Side-chain substitutions in a minibinder against a GntR C-terminal domain

A helical protein surface that mixes small nonpolar side chains with long charged ones poses two chemical problems for a binder. It must fit closely enough to displace water from the nonpolar groups, and it must leave the nearby charges solvated or give them partners. The site considered here, on a GntR C-terminal domain-containing protein from Actinomycetes, is of this kind.

Target sequence: MSKPKVTGVSMWGLDWEYVASNKDLARRVLVFLEDRRVITDHPDREDFDSTRESADQIRKFLTLEIMNVKAGGELERALKAIRTASRAFVDAAGQDSKLFKSDHRYFKMTLVAYREVVARQVAAISVNFKLPITDELAQLLAEHDLSSHQT

Starting minibinder sequence: EKYNEKEVENIAKILKATFEAEGFSPKQKKIATSLLKKEFKDNTGFDIKDIKKIVVKALEIVKKLQ

Predicted complex (target, then binder):
């Protein structure tokens, strides 16, 4: 049975296009995340305002990307999880990052908790879409004991 | 020193985002959040391995309630 691109019924064309679109979006999200200071900075840097702003950039970026994801799917849930964590991280900073500035141990634990959520979703996205993990995200996964999920 | 209640709440809200990916209902998320807060309230020194164990434990308990 042939499934030509020109005359094909929607069963193959729509399914293939849907998978390719979600994979491209997933790849774009991974590329965006790997260059975020909230993901990559050493916790001892303690750049509270820049880290909070970095998480808010992730929240804003994902709001736009989620608009292009098919509803009810695994990718939508993964991206919403990261966005929810990003908003919660920004809220955890307090006004003007005062909660981070007043308790550096709290900042570091909040960052570790945030990175655990992100790492779990990055690993799931990589497995689900067979996307390679770059150096910065690979380090994130290794630190959170999630490198084995990449296979 | 123990994290104060606001700090526990904030950290738990971050970790509960994991449950979005599982497709949990709002009720299931509330149960999972309560489990996370209990673990944080009972402990004062957490590292990355402890957070991972708490998340996995909460996921397993809530999945059994499905």
């Amino acid at each position: 049975m042939s499934k030509p691109k020109v005359t094909g019924v929607s069963m193959w064309g729509l399914d293939w296009e849907y998978v390719a679109s979600n994979k491209d979006l997933a790849r774009r999200v991974l590329v965006f995340l790997e260059d975020r200071r909230v993901i990559t900075d050493h916790p001892d840097r303690e750049d509270f305002d820049s880290t909070r702003e970095s998480a808010d950039q992730i929240r804003k970026f994902l709001t736009l990307e989620i608009m292009n994801v098919k509803a009810g799917g695994e990718l939508e849930r993964a991206l919403k999880a990261i966005r929810t964590a990003s908003r919660a991280f920004v809220d955890a900073a307090g006004q003007d990052s005062k909660l981070f500035k007043s308790d550096h141990r709290y900042f570091k634990m909040t960052l570790v908790a945030y990175r655990e959520v992100v790492a779990r979703q990055v690993a799931a996205i990589s497995v689900n879409f067979k996307l390679p993990i770059t150096d910065e995200l690979a380090q994130l996964l290794a630190e959170h004991d999630l490198s084995s999920h990449q296979t | 020193e123990k994290y104060n209640e606001k700090e526990v709440e904030n950290i738990a809200k971050i970790l509960k985002a994991t449950f979005e990916a599982e497709g949990f209902s709002p009720k299931q998320k509330k149960i999972a959040t309560s489990l996370l807060k209990k673990e944080f309230k009972d402990n004062t020194g957490f590292d990355i391995k402890d957070i991972k164990k708490i998340v996995v434990k909460a996921l397993e308990i809530v999945k059994k309630l499905q």

All structures are predicted, and every outcome is computed from the modelled interface rather than measured. Residues numbered up to 66 belong to the binder, and all higher numbers mentioned belong to the target. The binder initially meets the site through its first and third helices and nearby loops. Each mutant is compared with the template, the best design up to that point.

1. I48A shortens a binder residue in helix 3 that rests against target Val112 and His144. Predicted affinity is essentially unchanged, and the template stays. Ala48 only grazes Val112, which suggests that the larger side chain contributes little here.

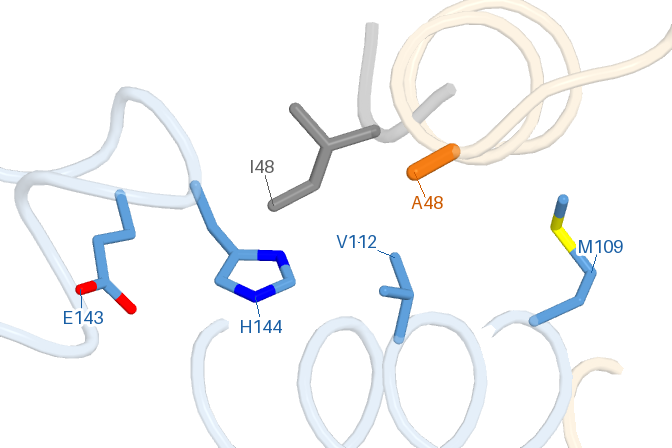
I48A near target Val112, Glu143 and His144, with the old side chain gray, the new one orange and target residues blue. Here and below, any dashes link polar atoms that lie close in one sampled model; the text counts only contacts that most of the models share.

2. E1I replaces the terminal glutamate, whose backbone hydrogen-bonds to target Arg105, and V56R replaces a valine just within reach of Arg120. The mutant ranks about level and is not retained. Ile1 lies against Arg105, Arg56 remains marginal, and binder Lys52 gains a salt bridge to Asp145. These changes may be minor or may offset each other.

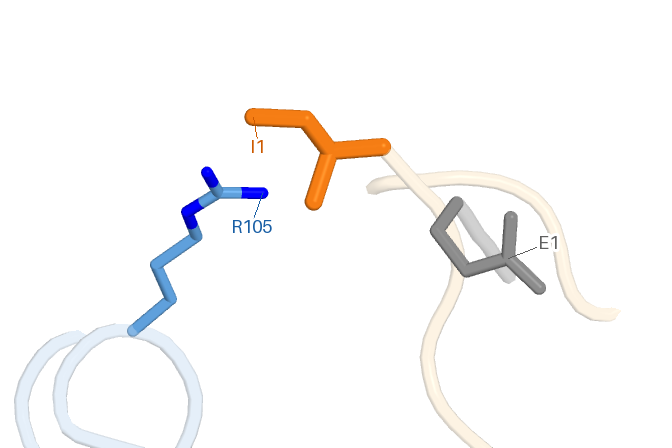
E1I beside target Arg105.

3. A17F enlarges a helix 1 residue facing target Ala81, Thr84 and Ala85, while E22D shortens one that brushes Arg77. The pair ranks worse. Phe17 keeps the same partners, Asp22 has no stable contact, and new contacts appear elsewhere. The ring may shift a helix that alanine lets sit close, although its effect is not isolated.

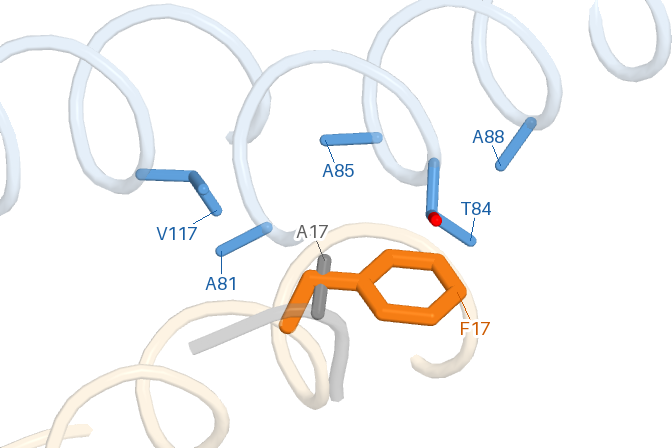
A17F with target Ala81, Thr84, Ala85, Ala88 and Val117.

4. E7D shortens an acid that touches target Tyr106 near Asp103, and L15F enlarges a leucine resting on Ala113. Predicted affinity is much lower. Asp7 keeps its neighbours, while Phe15 extends to Glu116 and Val117, and backbone hydrogen bonds to Arg77 and Arg105 disappear. Losses at both ends of the site suggest that helix 1 is displaced, perhaps by the ring.

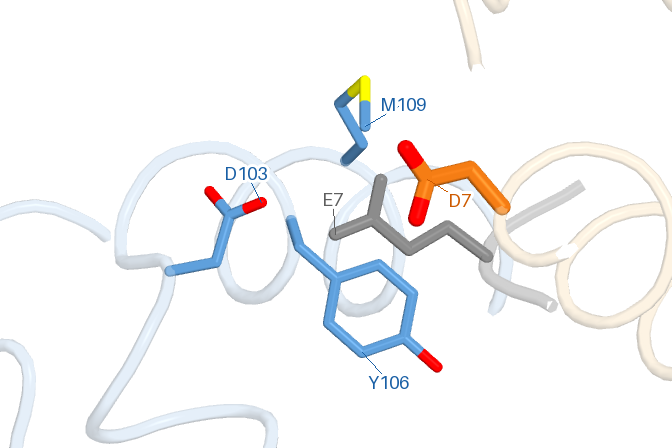
E7D near target Asp103, Tyr106 and Met109.

5. T18V removes a hydroxyl from a helix 1 residue that skims target Val117 and Arg120; I51V trims a helix 3 residue touching Met109, Val112 and Glu116. This mutant ranks better and becomes the template. Val18 now sits firmly against Val117 and Arg120, and Val51 keeps its predecessor's partners. A methyl in place of the hydroxyl plausibly improves nonpolar packing, but either substitution could be responsible.

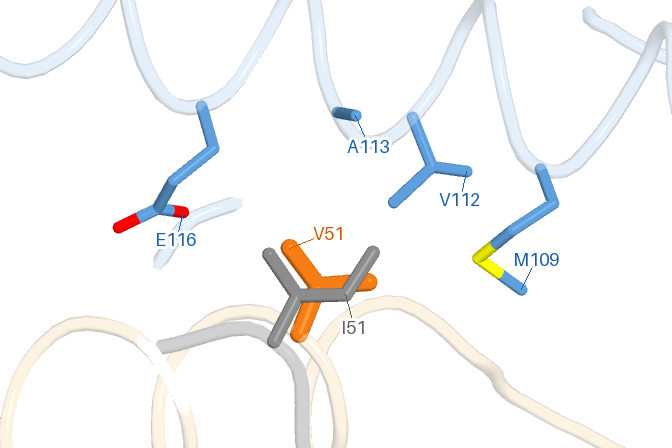
I51V facing target Met109, Val112, Ala113 and Glu116.

6. E1Y changes the residue whose backbone binds target Arg105, and D47V changes a loop aspartate in faint contact with Met109 and Val112. Together they are expected to hurt. Tyr1 hydrogen-bonds to Asp103 and leans on Arg105, and Val47 remains peripheral, but binder Glu20 loses Thr84 and Phe40 loses Met109. Aspartate may support the loop's shape better than valine does.

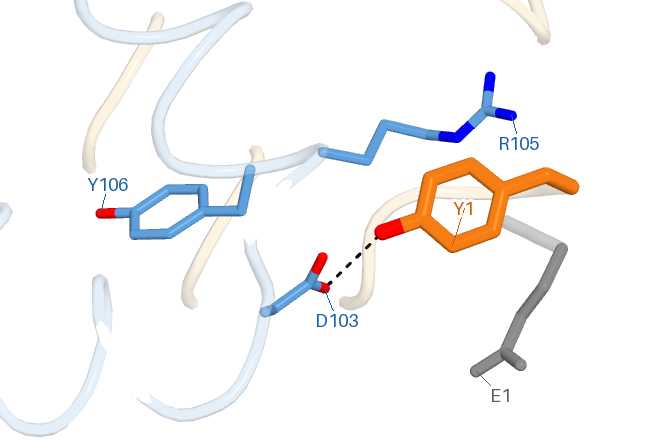
E1Y with target Asp103, Arg105 and Tyr106.

7. I11L and I14Q alter two isoleucines of helix 1, the first touching target Tyr106 and Met109, the second Ala88, Phe89, Ala113 and Tyr114. The mutant ranks far worse. It cannot be placed reliably on the target, so its contacts are unknown. Burying an amide among nonpolar groups could be costly, as could altered branching at position 11.

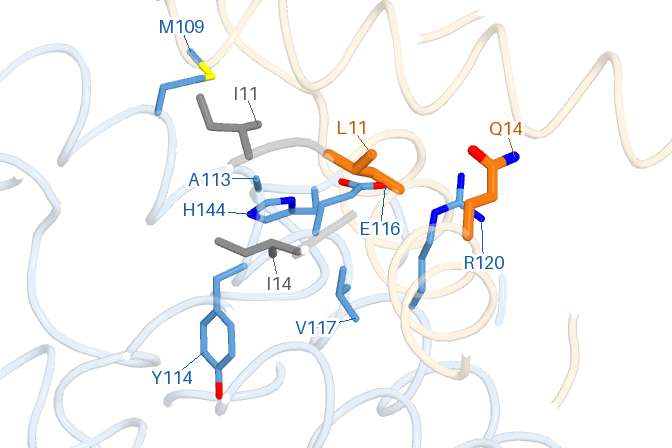
I14Q and I11L, overlaid on the template's pose, near target Met109, Ala113, Tyr114 and Val117.

8. F46T puts a small polar residue in place of a loop phenylalanine that lies against target Met109. Predicted affinity is higher, and the substitution is carried forward. Thr46 touches Arg105 and Lys108 as well as Met109. Its compact, partly polar side chain probably suits this charged edge better than a ring.

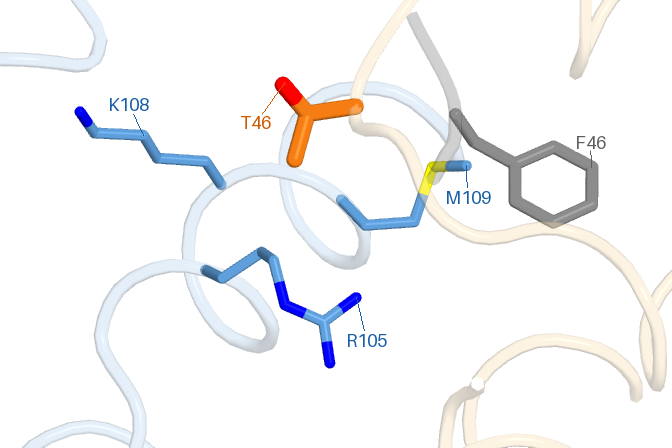
F46T beside target Arg105, Lys108 and Met109.

9. F40Y adds a hydroxyl to a helix 2 ring touching target Met109, and V51F enlarges the valine against Met109, Val112 and Glu116. The combination is expected to hurt greatly. Both new residues touch only Met109, and several backbone hydrogen bonds to Arg105 and Arg77 vanish, although binder Glu22 gains a salt bridge to Arg120. The added bulk seems to force a different seating.

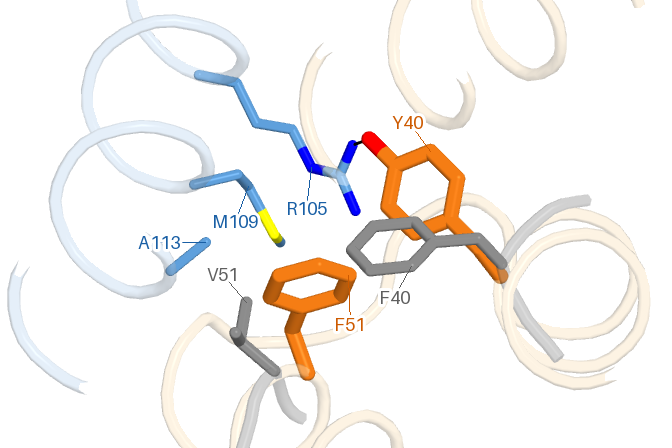
V51F and F40Y, with the template overlaid on the new pose, near target Arg105, Met109 and Ala113.

10. Y3F removes the hydroxyl from a tyrosine that hydrogen-bonds to target Arg105 and contacts Arg105, Tyr106 and Met109. A21G removes the methyl from a residue whose backbone binds Arg77. The mutant ranks better and is adopted. Phe3 preserves the ring contacts, so the hydroxyl appears dispensable. Gly21 only brushes the target, but binder Ala17 gains Val117 and Lys52 gains His144, possibly reflecting a closer fit.

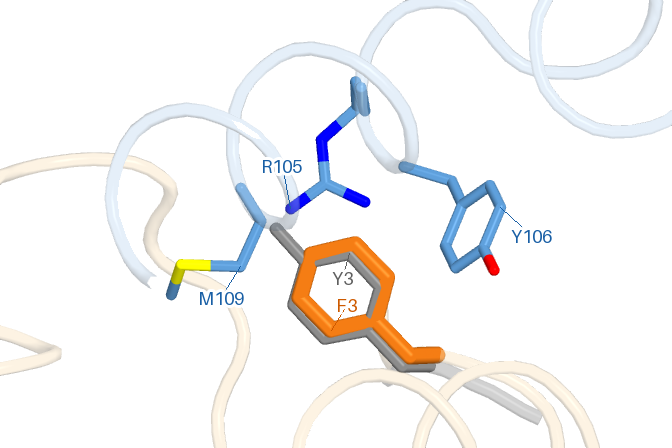
Y3F against target Arg105, Tyr106 and Met109.

11. K29Q changes a helix 2 lysine with no stable target contact, and I48A shortens the isoleucine now touching Val112, Glu143 and His144. Predicted affinity is higher, so both enter the template. Gln29 stays off the interface, Ala48 touches only His144, and binder Thr46 and Lys52 lose some packing. The contacts do not explain the gain. Since I48A alone is neutral in mutant 1, K29Q or the altered background may matter.

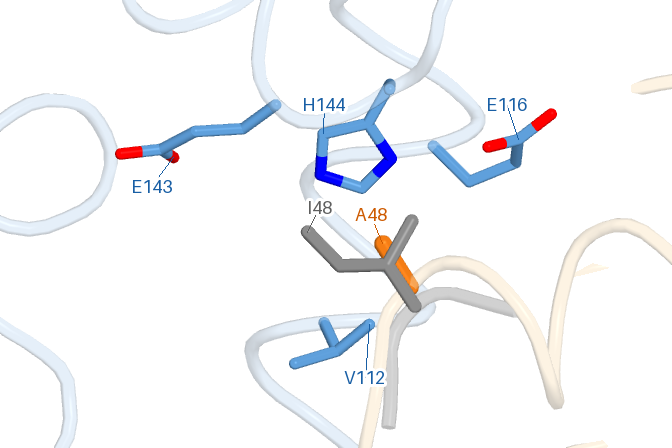
I48A with target Val112, Glu116, Glu143 and His144.

12. G23K gives a side chain to a loop glycine at the fringe of target Arg77, and V55T adds polarity to a residue grazing Arg120. This pair ranks worse. Lys23 lies against Arg77, Thr55 skims Glu116, and the backbone bond that Gly21 makes to Arg77 in the current template is lost. Charge repulsion or the loss of glycine's flexibility may be responsible.

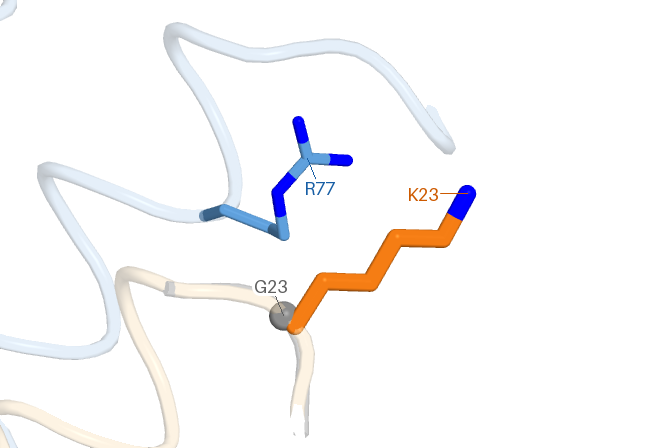
G23K beside target Arg77.

13. T46D introduces an acid where threonine rests on target Arg105, while Q66R changes the binder's C-terminal residue, which has no lasting contact. Predicted affinity is far lower. Asp46 scarcely reaches Arg105 or Met109 and forms no salt bridge, Arg66 remains free, and helix 3 loses packing against Ala113 and Glu116. Aspartate is the likelier cause, since opposite charges help little without suitable geometry.

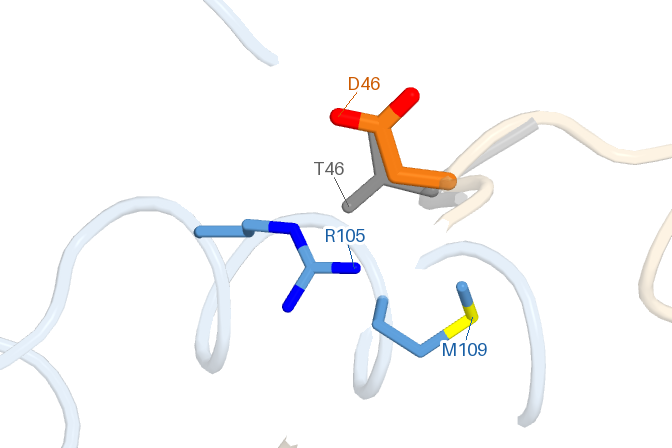
T46D near target Arg105 and Met109.

14. E1K reverses the charge of the residue bonded through its backbone to target Arg105, and E7A removes the acid that touches Tyr106 near Asp103. The ranking hardly moves, and neither is kept. Lys1 retains the backbone bond, and Ala7 still touches Tyr106 without the like-charge pairing. Neither glutamate appears essential, unless opposing effects cancel.

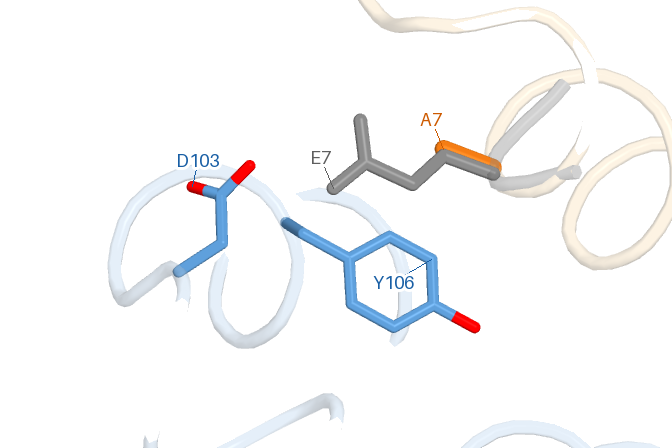
E7A with target Asp103 and Tyr106.

15. L15F, now alone, replaces the leucine against target Ala113. The mutant ranks far worse. Phe15 reaches Glu116 as well as Ala113, but binder Val51 loses Ala113 and Glu20 loses Ala81. The ring probably crowds the interface, which could also account for mutant 4.

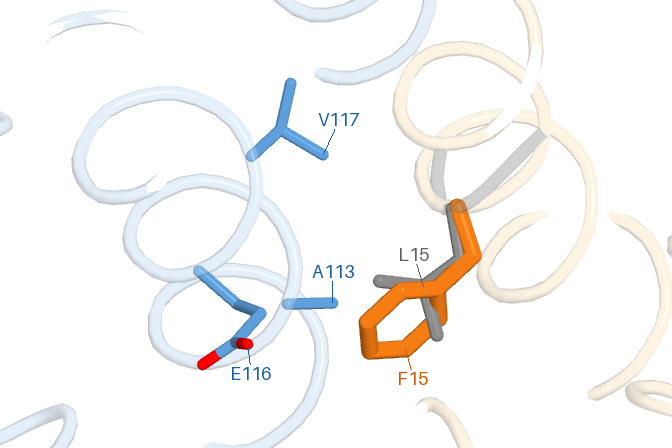
L15F facing target Ala113, Glu116 and Val117.

16. E1M alters the terminal residue bonded to target Arg105. K52L replaces a lysine that, although near Arg120, forms a salt bridge with Glu116 and a hydrogen bond to the His144 backbone. The pair is expected to hurt. Met1 keeps its backbone bond, whereas Leu52 makes only glancing contacts, so the loss of lysine's polar interactions is the likelier explanation.

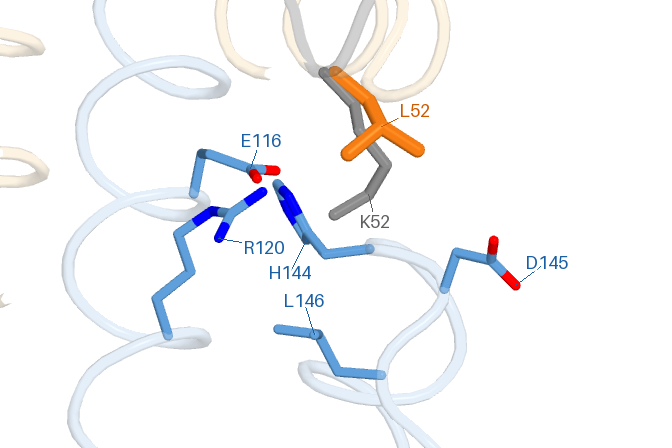
K52L among target Glu116, Arg120, His144 and Asp145.

17. K6L changes a lysine that grazes target Leu99, and I14M changes the isoleucine surrounded by Ala88, Phe89, Thr110, Ala113 and Tyr114. Predicted affinity is about the same, and the template stands. Leu6 settles against Leu99, and Met14 adds Ala85 to the existing partners. The cost of ordering a flexible methionine may offset the extra contact.

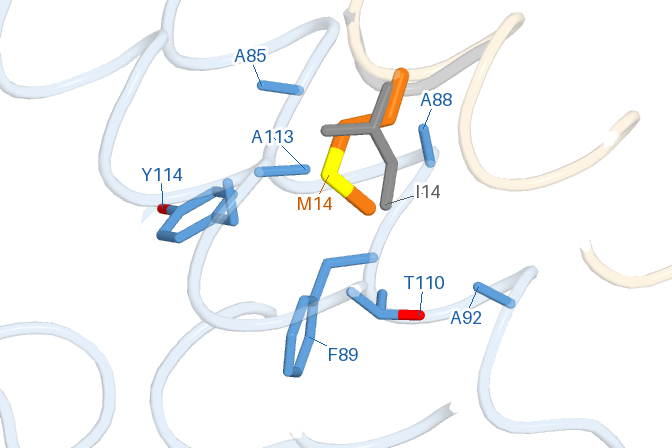
I14M among target Ala85, Ala88, Phe89, Thr110, Ala113 and Tyr114.

18. I14T places a smaller, polar residue in that same pocket, and L59Y replaces a leucine at the edge of target Arg120. The mutant ranks level with the template and is not adopted. Thr14 retains only Tyr114 and Tyr59 has no stable contact, while binder Ile11 gains Thr110 and Leu15 gains Glu116, perhaps in compensation. This tolerance suggests that polarity at position 14 does not by itself explain mutant 7.

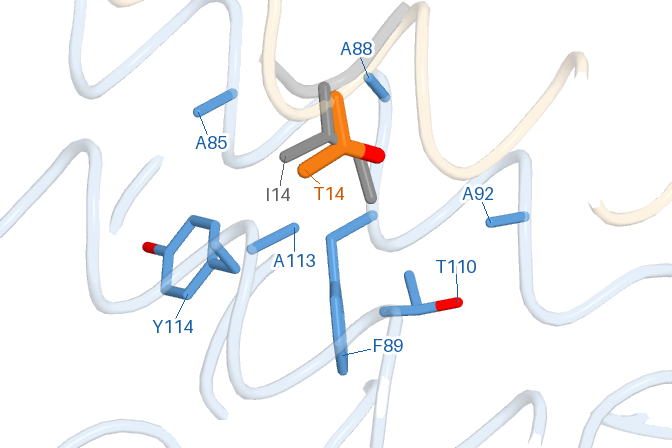
I14T with target Ala88, Phe89, Thr110, Ala113 and Tyr114.

19. K16L replaces a helix 1 lysine without a stable target partner, and T44V replaces a loop threonine whose backbone hydrogen-bonds to Arg105. Predicted affinity is much lower. Leu16 stays out of contact, Val44 loses the bond, and binder Glu20 and Val51 lose packing against Ala81 and Ala113, respectively. The threonine hydroxyl may hold the loop in shape, though K16L could also contribute.

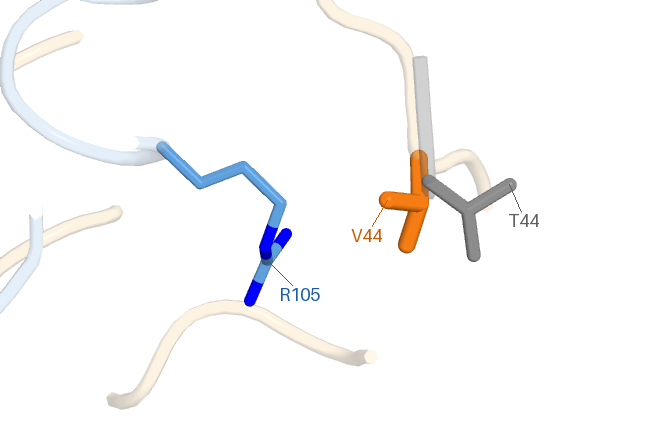
T44V beside target Arg105.

The best design overall is mutant 11, which carries Y3F, T18V, A21G, K29Q, F46T, I48A and I51V. It ranks far better than the starting design, and its interface is predicted with confidence.

Final sequence: EKFNEKEVENIAKILKAVFEGEGFSPKQQKIATSLLKKEFKDNTGTDAKDVKKIVVKALEIVKKLQ

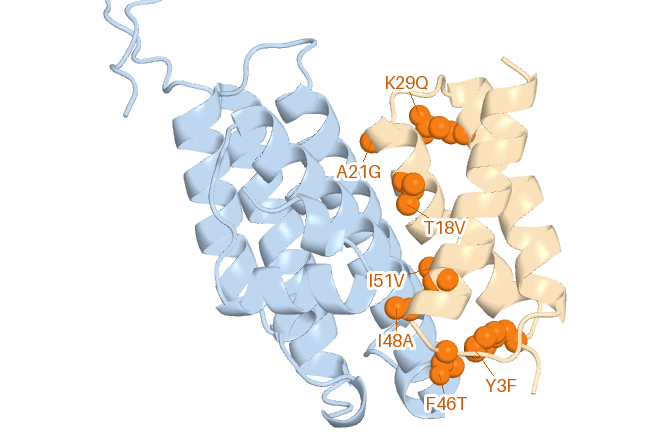
The final complex, with the target pale blue, the binder pale orange and side chains that differ from the start shown as orange spheres.

The predictions favor a nonpolar binder face built from modestly sized side chains. Ile11, Ile14, Leu15, Ala17 and Val18 of helix 1, with Val51 of helix 3, cover the target's alanine-rich surface and the stretch from Tyr106 to Val117. Phenylalanine is disfavored at position 15, and probably at 17 and 51, where it is tested only alongside other substitutions. Rings are accommodated at Phe3 and Phe40, beside target Met109. Position 14 tolerates methionine or threonine in the pairs examined, but glutamine there combined with Leu11 is strongly disfavored.

Around this face, the predictions favor preserving particular polar contacts: backbone hydrogen bonds from binder positions 1 and 44 to target Arg105 and from Gly21 to Arg77, and the bonds from Lys52 to Glu116 and the His144 backbone. Threonine at position 46 is the one gain traced to a single substitution, and threonine also appears preferable at 44, while alanine suffices at 48. Mutants with an acid at 46, a lysine at 23 beside Arg77, or nonpolar replacements at 44, 47 or 52 all rank worse, though each carries a second change. Overall, higher predicted affinity goes with compact side chains and intact polar anchors more reliably than with added contacts.